# An antibody interface with a putative restriction endonuclease

Our target was a putative restriction endonuclease from Actinomycetes: MPIHTRRHGRVQGGERDRTLERRCYARAGIPLYLLCDRELETVTLHSEPGSNDYRTVLSVTYGKSLLLPEPFGFELETADLI

We began with this antibody Fv, each chain numbered sequentially: VH: EVQLVQSGAEVKKPGSSVKVSCKASGGTFNYHAFSWVRQAPGQGLEWMGVIIPMLGFIDYAQKFQGRVTITADESTSTAYMELSSLRSEDTAVYYCARKEYGPDGKRKHYWGQGTLVTVSS VL: NFMLTQPHSVSESPGKTVTISCTRSSGDIGINNVQWYQQRPGSAPTTVIYRDSNRPSGVPDRFSGSIDSSSNSASLTISGLKTEDEADYYCQSFDSSLGERVFGGGTKLTVL

Here is the predicted structure of the unmutated complex.
Amino acid sequence: MPIHTRRHGRVQGGERDRTLERRCYARAGIPLYLLCDRELETVTLHSEPGSNDYRTVLSVTYGKSLLLPEPFGFELETADLI
Amino acid sequence: EVQLVQSGAEVKKPGSSVKVSCKASGGTFNYHAFSWVRQAPGQGLEWMGVIIPMLGFIDYAQKFQGRVTITADESTSTAYMELSSLRSEDTAVYYCARKEYGPDGKRKHYWGQGTLVTVSS
Amino acid sequence: NFMLTQPHSVSESPGKTVTISCTRSSGDIGINNVQWYQQRPGSAPTTVIYRDSNRPSGVPDRFSGSIDSSSNSASLTISGLKTEDEADYYCQSFDSSLGERVFGGGTKLTVL
Repeated sequence: MPIHTRRHGRVQGGERDRTLERRCYARAGIPLYLLCDRELETVTLHSEPGSNDYRTVLSVTYGKSLLLPEPFGFELETADLI
Repeated sequence: EVQLVQSGAEVKKPGSSVKVSCKASGGTFNYHAFSWVRQAPGQGLEWMGVIIPMLGFIDYAQKFQGRVTITADESTSTAYMELSSLRSEDTAVYYCARKEYGPDGKRKHYWGQGTLVTVSS
Repeated sequence: NFMLTQPHSVSESPGKTVTISCTRSSGDIGINNVQWYQQRPGSAPTTVIYRDSNRPSGVPDRFSGSIDSSSNSASLTISGLKTEDEADYYCQSFDSSLGERVFGGGTKLTVL
């Protein structure tokens, strides 16, 4: 998959675990990593995987559109994710 | 223009499973979400779950977690909803719905015609 | 966890304006987007409003949606009522903390 999607709900724990997971995907060269955060009510796109982490980040609040770059090339309605 | 065509009505016995299909025809392949919603006779709408195949995203309403499986076949542009361990209260019309994520301006929302599933002994 | 409450029925004459309310029981109505669906008897629902106030393609501009923070409600307003507007109307929002979609109980609109 050219994208990995992670969901976060009510939980306080797991921020460190999410960061480690994201970095593993970046090191593996997975083009896109999408975090759907129900507590913050945000959707965050990480792109341009580097040697340790993604180099580019874009966050939008719930209900905003988020452009997914190639290979997708469309605006995602984030209300469908949260 | 996208049309959603669902599989035909089914009569099922309690304890069995049903799998409803929803084929998208026409339009582009950049579909973003297939939602499943049901409506028991004389009742309102109840959300069951969603799949966004291009993202590998699937989510289910907690009420149906463990009994519902939503899948998609991108090669045939078809979404599926399977509900297991059927009970009489699962008698309903099952709808699929799709949002078309477009460029600027207005979006199009599509609903299938509905599939009546009757659960009776 | 919240409920959306709609009046059970409303009625109005052709050519007039009707407003259907959708009140959120807890939390701010403005936090999550509200959609409105129309369902004519024997038919599948159709979407008439998304993201509080936007109309999908093909929905006439006599349909409008709004949010009222003071009453913690959303409203669907239909002006220039036509007999084909006779239908059930459902509001819908999201509980983003649980990932749940919440529907109102529906409102039967009668055009007399």

Every structure and shift in binding here was predicted, not measured.

## Heavy-chain CDR1 and light-chain CDR3

In the first trial, the binder was altered by changing heavy-chain tyrosine 31 to phenylalanine. Its predicted grip on the target tightened. The starting antibody could not be placed with confidence, whereas Phe31 now lay against target Phe74 and Leu76. A nonpolar ring plausibly suited that greasy patch, though we had no earlier contacts to compare. This design became the reference, the one we built on and compared against.

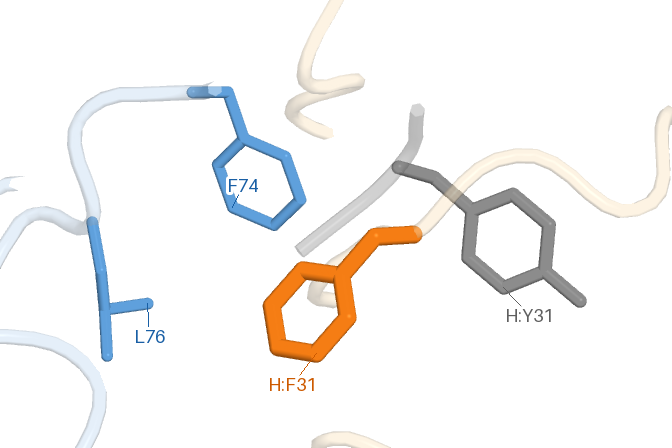
Heavy-chain tyrosine 31 to phenylalanine appears beside target Phe74 and Leu76, with the old side chain gray, the new orange and the target blue. The close-ups each come from a single predicted structure, whose polar contacts are dashed; the text follows the consensus of the predictions, so the two can differ.

Next, changing light-chain serine 97 to lysine and glutamate 100 to leucine was a large gain for predicted binding. Ser97 had made a backbone hydrogen bond to target Arg10; Lys97 rested against target Arg10 and Glu41. Leu100 only grazed target Ile82, but light-chain Ser96 and Arg101 settled onto that residue. Lysine's reach, the removal of an unpartnered acid, or both may have helped. We carried both forward in the new reference.

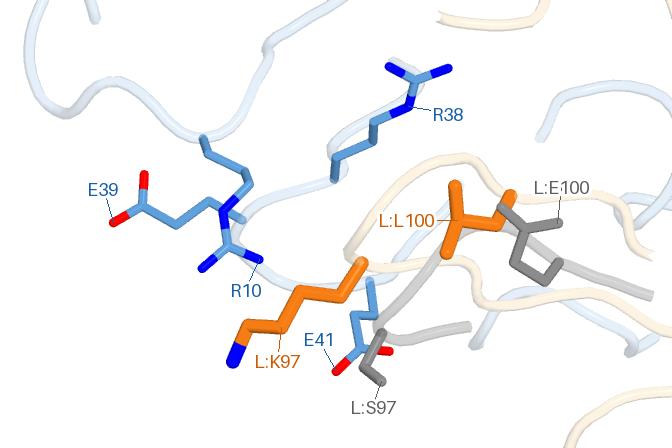
Light-chain serine 97 to lysine and glutamate 100 to leucine appear with target Arg10, Arg38, Glu39 and Glu41.

## Heavy-chain CDR2 and the CDR3 loops

Once heavy-chain phenylalanine 57 was changed to serine and isoleucine 58 to aspartate, the modelled interaction was severely undermined. Phe57 had leaned on target Arg7 and Leu81. Serine touched target Thr5 and hydrogen-bonded to Arg7, but left Leu81, while position 58 lost its backbone bond to Arg7. Either loss could have mattered, and we kept neither change.

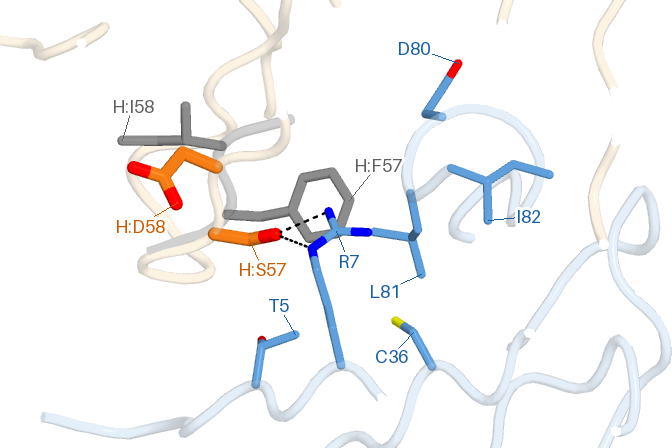
Heavy-chain phenylalanine 57 to serine and isoleucine 58 to aspartate appear with target Thr5, Arg7 and Leu81.

For light-chain glycine 99 to leucine, the computed effect on binding was unfavorable. Leucine pressed against target Arg38 and Ile82, which glycine had hardly reached. However, light-chain Ser96 came off Ile82, and heavy-chain Arg107 and light-chain Tyr50 stopped packing against target Glu77. In this setting, the added bulk apparently cost more than it brought.

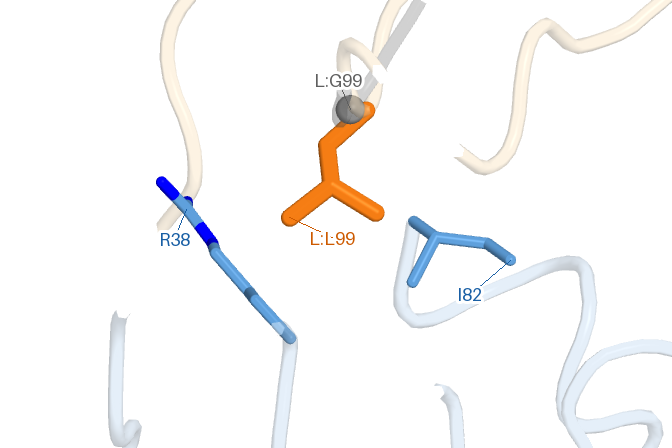
Light-chain glycine 99 to leucine is shown beside target Arg38 and Ile82.

We then altered the binder by changing heavy-chain arginine 107 to glutamate. Its predicted grip stayed about as it was. Arginine had hydrogen-bonded to the backbone of target Glu75 and formed a salt bridge with target Glu77. Glutamate put like charges together, and heavy-chain Lys99 lost its own bridge to Glu77. You might have expected a penalty, and the contacts did not explain its absence. The reference stood.

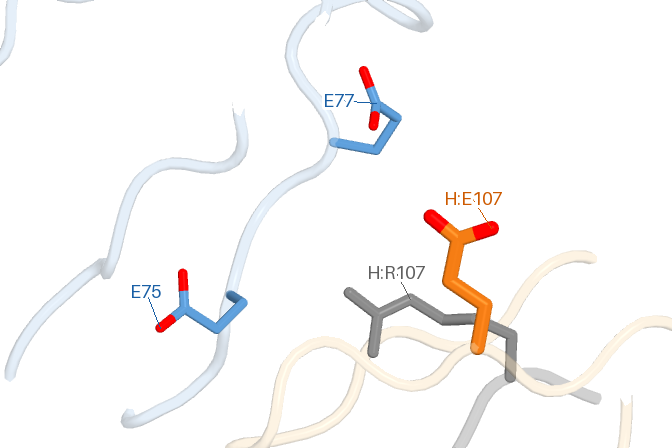
Heavy-chain arginine 107 to glutamate is drawn with target Glu75 and Glu77.

Changing light-chain leucine 98 to valine was a large loss for predicted binding. Leucine had lain against target Arg10; valine merely brushed target Arg38, and light-chain Ser96 and Arg101 lost their packing on target Ile82. Valine is shorter and branches closer to the backbone, so this modest-looking swap may have disturbed the whole loop.

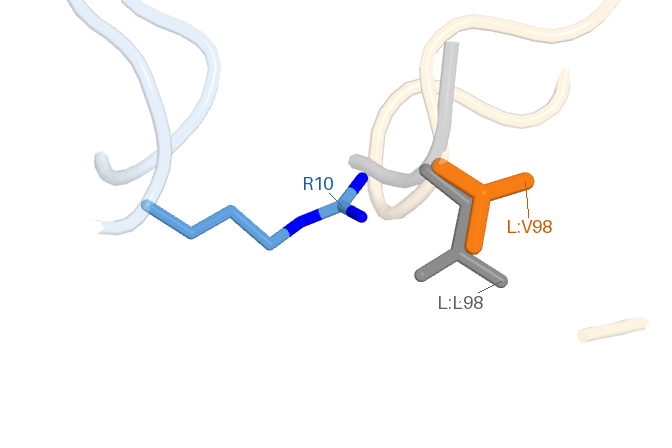
Light-chain leucine 98 to valine appears beside target Arg10.

With heavy-chain tyrosine 101 changed to leucine and light-chain serine 96 to glycine, the computed interaction was greatly weakened. Consider what Tyr101 had been doing: it covered the target from Phe74 through Glu77, hydrogen-bonding to the Glu77 backbone and to target Asp80. Leucine held none of this. Gly96, meanwhile, gave up serine's hydrogen bond to target Glu41 and its packing on target Tyr62 and Ile82. The tyrosine looked the likelier cause, but the trial could not separate them.

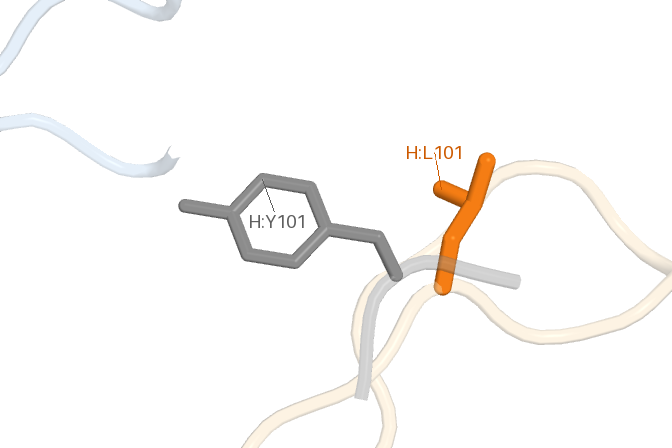
Heavy-chain tyrosine 101 to leucine is shown with the old binder laid onto the new pose.

## The light-chain loops and heavy-chain position 31

For light-chain asparagine 54 to lysine, lysine 97 to serine and leucine 100 to glutamate, the predicted effect was strongly unfavorable. Position 54 had no lasting contact in either form. The other changes undid the second trial: Ser97 only skimmed target Arg10 and Glu41, and light-chain Ser96 and Arg101 no longer packed against target Ile82. That supported the value of the Lys97 and Leu100 pair, without ruling out an indirect effect of Lys54.

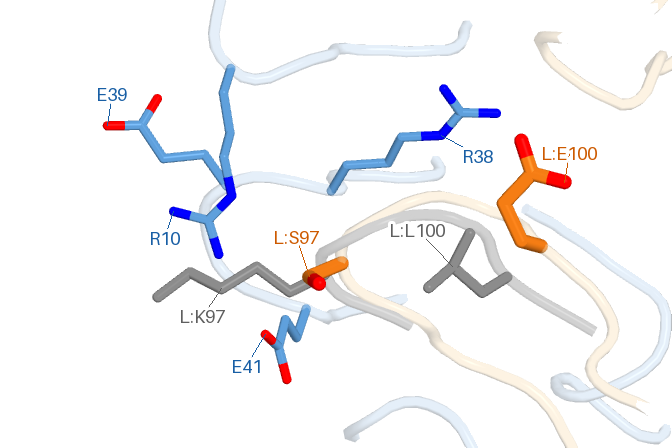
Light-chain lysine 97 to serine and leucine 100 to glutamate appear with target Arg10, Arg38 and Glu41.

The next trial changed heavy-chain phenylalanine 31 to tyrosine, light-chain leucine 98 to glutamate and light-chain glycine 99 to leucine. The modelled grip loosened. Tyr31 kept target Phe74 and Leu76 and hydrogen-bonded to target Asp80, but left target Phe72. Glu98 lost leucine's contact with target Arg10, while Leu99 leaned on target Arg38. Light-chain contacts with target Tyr62 and Gly63 also slipped, so the cost may have been spread around.

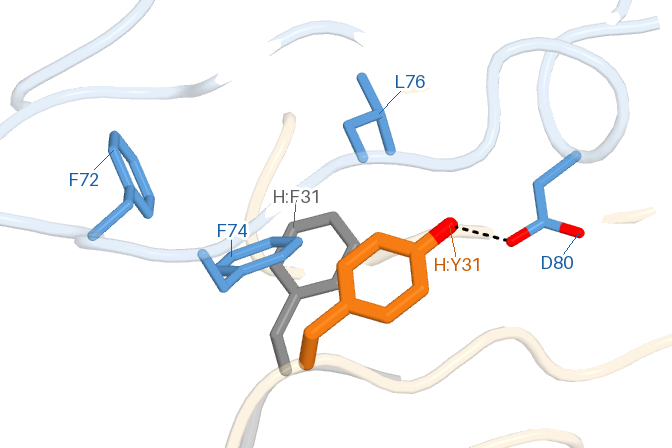
Heavy-chain phenylalanine 31 to tyrosine is drawn with target Phe72, Phe74, Leu76 and Asp80.

Changing just heavy-chain phenylalanine 31 to tyrosine and light-chain leucine 98 to glutamate was roughly neutral for predicted binding. Tyr31 sat on target Phe72 and Phe74, and Glu98 replaced leucine's packing with a salt bridge to target Arg10. So tyrosine was tolerable in this company, and the comparison pointed to light-chain Leu99 as the previous trial's burden. We kept the reference.

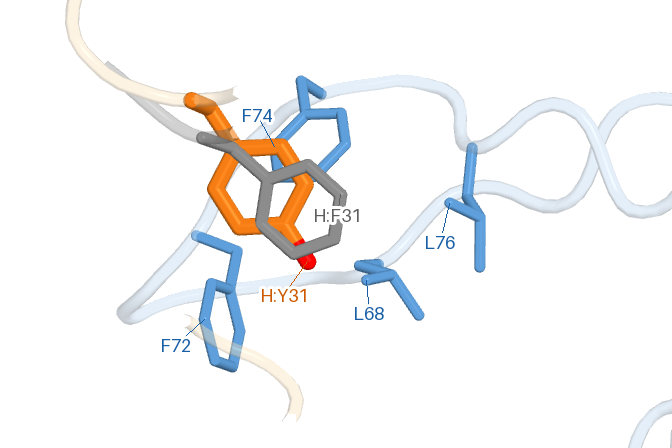
Heavy-chain phenylalanine 31 to tyrosine appears among target Leu68, Phe72, Phe74 and Leu76.

## Around target Arg7, Asp80 and Glu41

Once heavy-chain isoleucine 52 was changed to threonine, the predicted interaction was badly undermined. Isoleucine had rested on target Asp80; the smaller, more polar threonine found no steady partner. Despite some new packing elsewhere, heavy-chain Ile58, Lys99 and Arg107 lost polar links to target Arg7, Glu77 and Glu75, respectively. Ile52 therefore seemed to help seat the heavy chain as a whole.

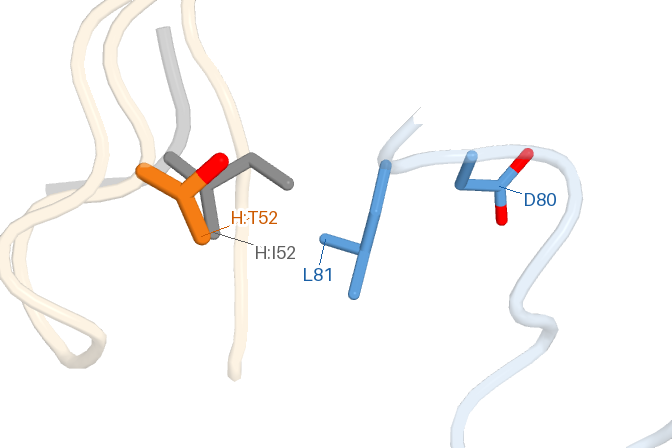
Heavy-chain isoleucine 52 to threonine is shown beside target Asp80 and Leu81.

For heavy-chain aspartate 59 to tyrosine, heavy-chain lysine 99 to serine and light-chain lysine 97 to arginine, the computed effect came out unfavorable. Asp59 had formed salt bridges with target Arg7 and Arg38, and Lys99 with target Glu77 and Asp80. Those disappeared. Tyr59 hydrogen-bonded to Arg38 and Arg97 paired with target Glu41, but the new contacts apparently could not replace the well-matched charges.

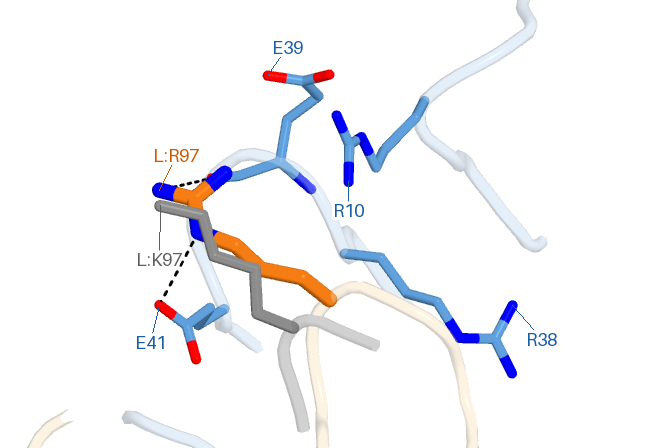
Light-chain lysine 97 to arginine appears with target Arg10, Arg38, Glu39 and Glu41.

We next altered the binder by changing heavy-chain phenylalanine 31 to arginine, heavy-chain phenylalanine 57 to leucine and light-chain arginine 101 to leucine. Its predicted grip loosened drastically. No reliable arrangement of the complex emerged, so we knew only what had been removed: aromatic rings on largely nonpolar patches, and Arg101's hydrogen bonds to the backbone of target Ala79 and Ile82. No single change could be blamed.

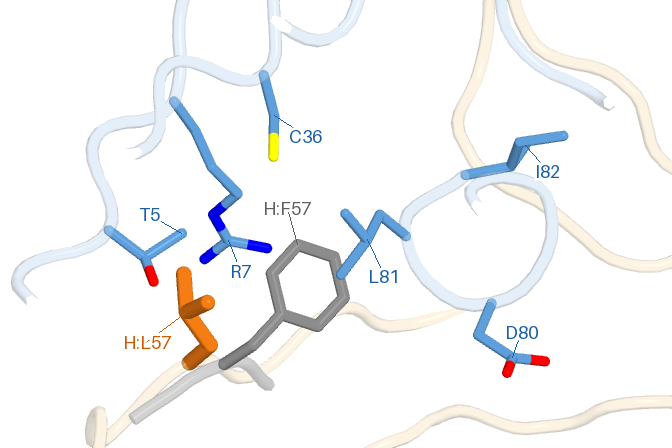
Heavy-chain phenylalanine 57 to leucine appears near target Arg7, Cys36 and Leu81, with the variant laid onto the earlier design's pose.

Changing heavy-chain phenylalanine 57 to tyrosine and light-chain serine 96 to glutamate was a loss for modelled binding. Tyr57 stayed on target Arg7 but traded packing against target Leu81 for a hydrogen bond to its backbone. Glu96 put a negative charge beside target Glu41, where serine had made a hydrogen bond. Repulsion, poorer nonpolar packing or both could have been responsible.

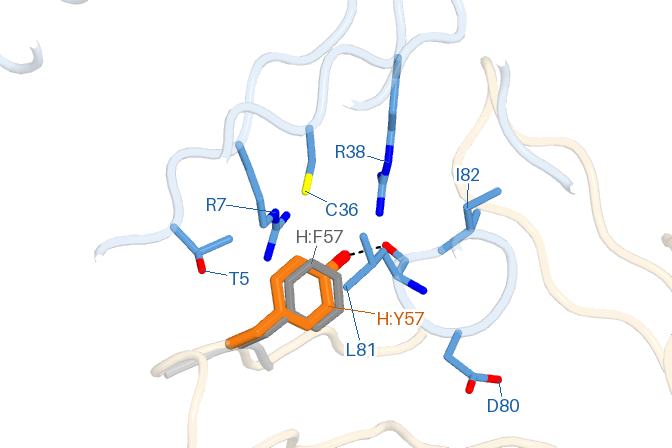
Heavy-chain phenylalanine 57 to tyrosine is drawn with target Arg7, Cys36 and Leu81.

When light-chain isoleucine 31 was changed to serine and light-chain lysine 97 to serine, the predicted interaction weakened. Position 31 lost only a glancing touch on target Tyr62. Ser97 still met target Glu41 but no longer rested on target Arg10. That again suggested a use for lysine's length, although the change had not come alone.

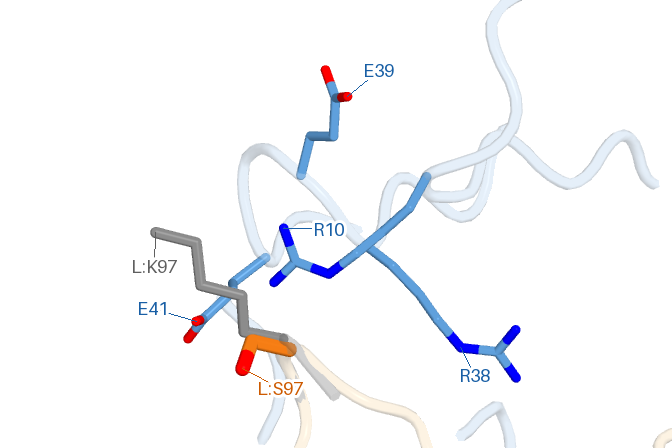
Light-chain lysine 97 to serine is shown with target Arg10, Arg38, Glu39 and Glu41.

## The CDR3 and CDR2 loops of both chains

For heavy-chain glycine 102 to leucine, heavy-chain proline 103 to lysine and light-chain glycine 99 to leucine, the predicted effect was favorable. Neither heavy-chain position held a steady contact before or after. Leu99 now reached target Tyr62 as well as Arg38 and Ile82, heavy-chain Phe57 gained target Cys36, and light-chain Lys97 made a backbone hydrogen bond to target Arg10.

Remember that Leu99 alone had been unfavorable. Replacing glycine and proline may have reshaped heavy-chain CDR3 and let the leucine fit differently, but the contacts did not establish that. All three changes entered the new reference.

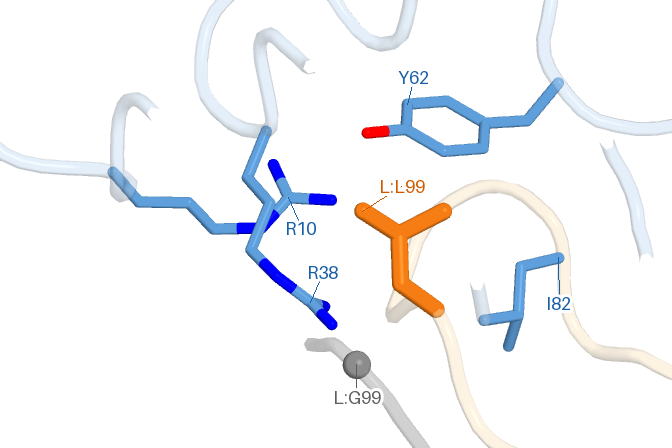
Light-chain glycine 99 to leucine appears among target Arg10, Arg38, Tyr62 and Ile82.

That binder was then altered by changing light-chain arginine 51 to tryptophan. Its computed grip loosened. Both side chains lay against target Glu77, but only arginine could form a salt bridge, so charge probably mattered here. Light-chain Ser96 and Lys97 also lost their packing on target Tyr62 and Glu41, respectively.

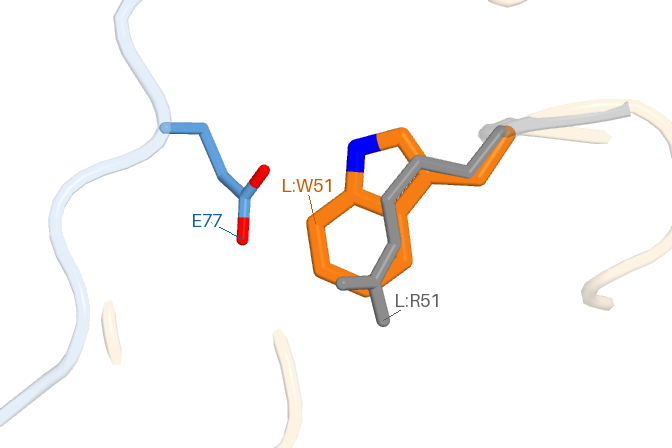
Light-chain arginine 51 to tryptophan is shown beside target Glu77.

Changing heavy-chain phenylalanine 57 to isoleucine was a loss for predicted binding. Isoleucine kept target Leu81 and picked up target Thr5, but let go of target Arg7 and Cys36. Here position 57 changed alone, and being hydrophobic was apparently not enough. A broad, flat ring probably spanned this surface better.

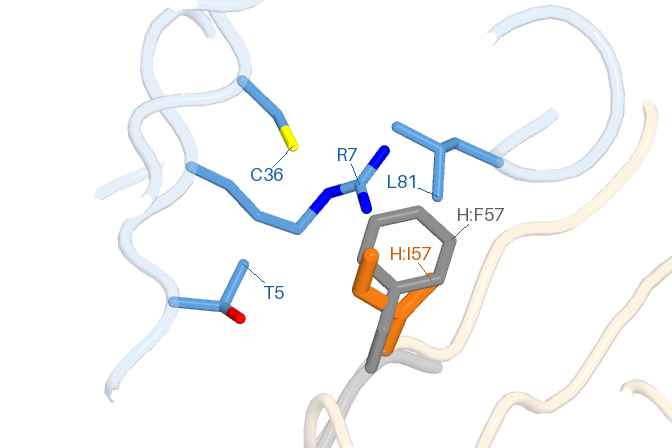
Heavy-chain phenylalanine 57 to isoleucine appears with target Thr5, Arg7, Cys36 and Leu81.

## The whole interface

The best design came from the sixteenth trial and was predicted to bind far better than the start. It carried heavy-chain Phe31, Leu102 and Lys103, with light-chain Lys97, Leu99 and Leu100.

Its sequence was: VH: EVQLVQSGAEVKKPGSSVKVSCKASGGTFNFHAFSWVRQAPGQGLEWMGVIIPMLGFIDYAQKFQGRVTITADESTSTAYMELSSLRSEDTAVYYCARKEYLKDGKRKHYWGQGTLVTVSS VL: NFMLTQPHSVSESPGKTVTISCTRSSGDIGINNVQWYQQRPGSAPTTVIYRDSNRPSGVPDRFSGSIDSSSNSASLTISGLKTEDEADYYCQSFDSKLLLRVFGGGTKLTVL

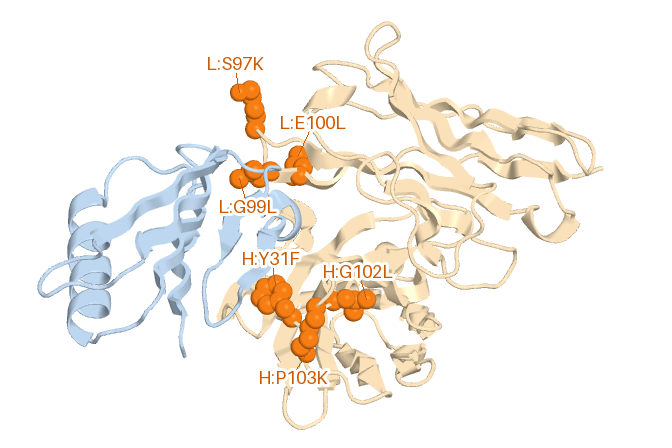
The final complex is shown with the target pale blue, the binder pale orange and side chains that differ from the start as orange spheres.

So what did this target want? On the heavy chain, the predictions favored aromatic rings: Phe31 against target Phe72, Phe74 and Leu76, Phe57 across target Arg7, Cys36 and Leu81, and Tyr101 both packing and hydrogen-bonding around target Glu77. They also favored nonpolar bulk at heavy-chain Ile52. The preferred designs matched charges, with heavy-chain Asp59 facing target Arg7 and Arg38, heavy-chain Lys99 facing target Glu77 and Asp80, and light-chain Arg51 facing Glu77. Heavy-chain position 107 was more forgiving.

In light-chain CDR3, the predictions favored small, polar Ser96, long Lys97 together with Leu100, and Arg101 bonded to the backbone of target Ile82. Light-chain Leu99 was favored only alongside heavy-chain Leu102 and Lys103.

The clearest things to avoid, each tested alone, were threonine at heavy-chain 52, isoleucine at heavy-chain 57, tryptophan at light-chain 51 and valine at light-chain 98. Less certainly, because the changes came in groups, the predictions argued against removing the other aromatic rings, neutralizing heavy-chain Asp59 and Lys99, or setting an acid at light-chain 96 beside target Glu41.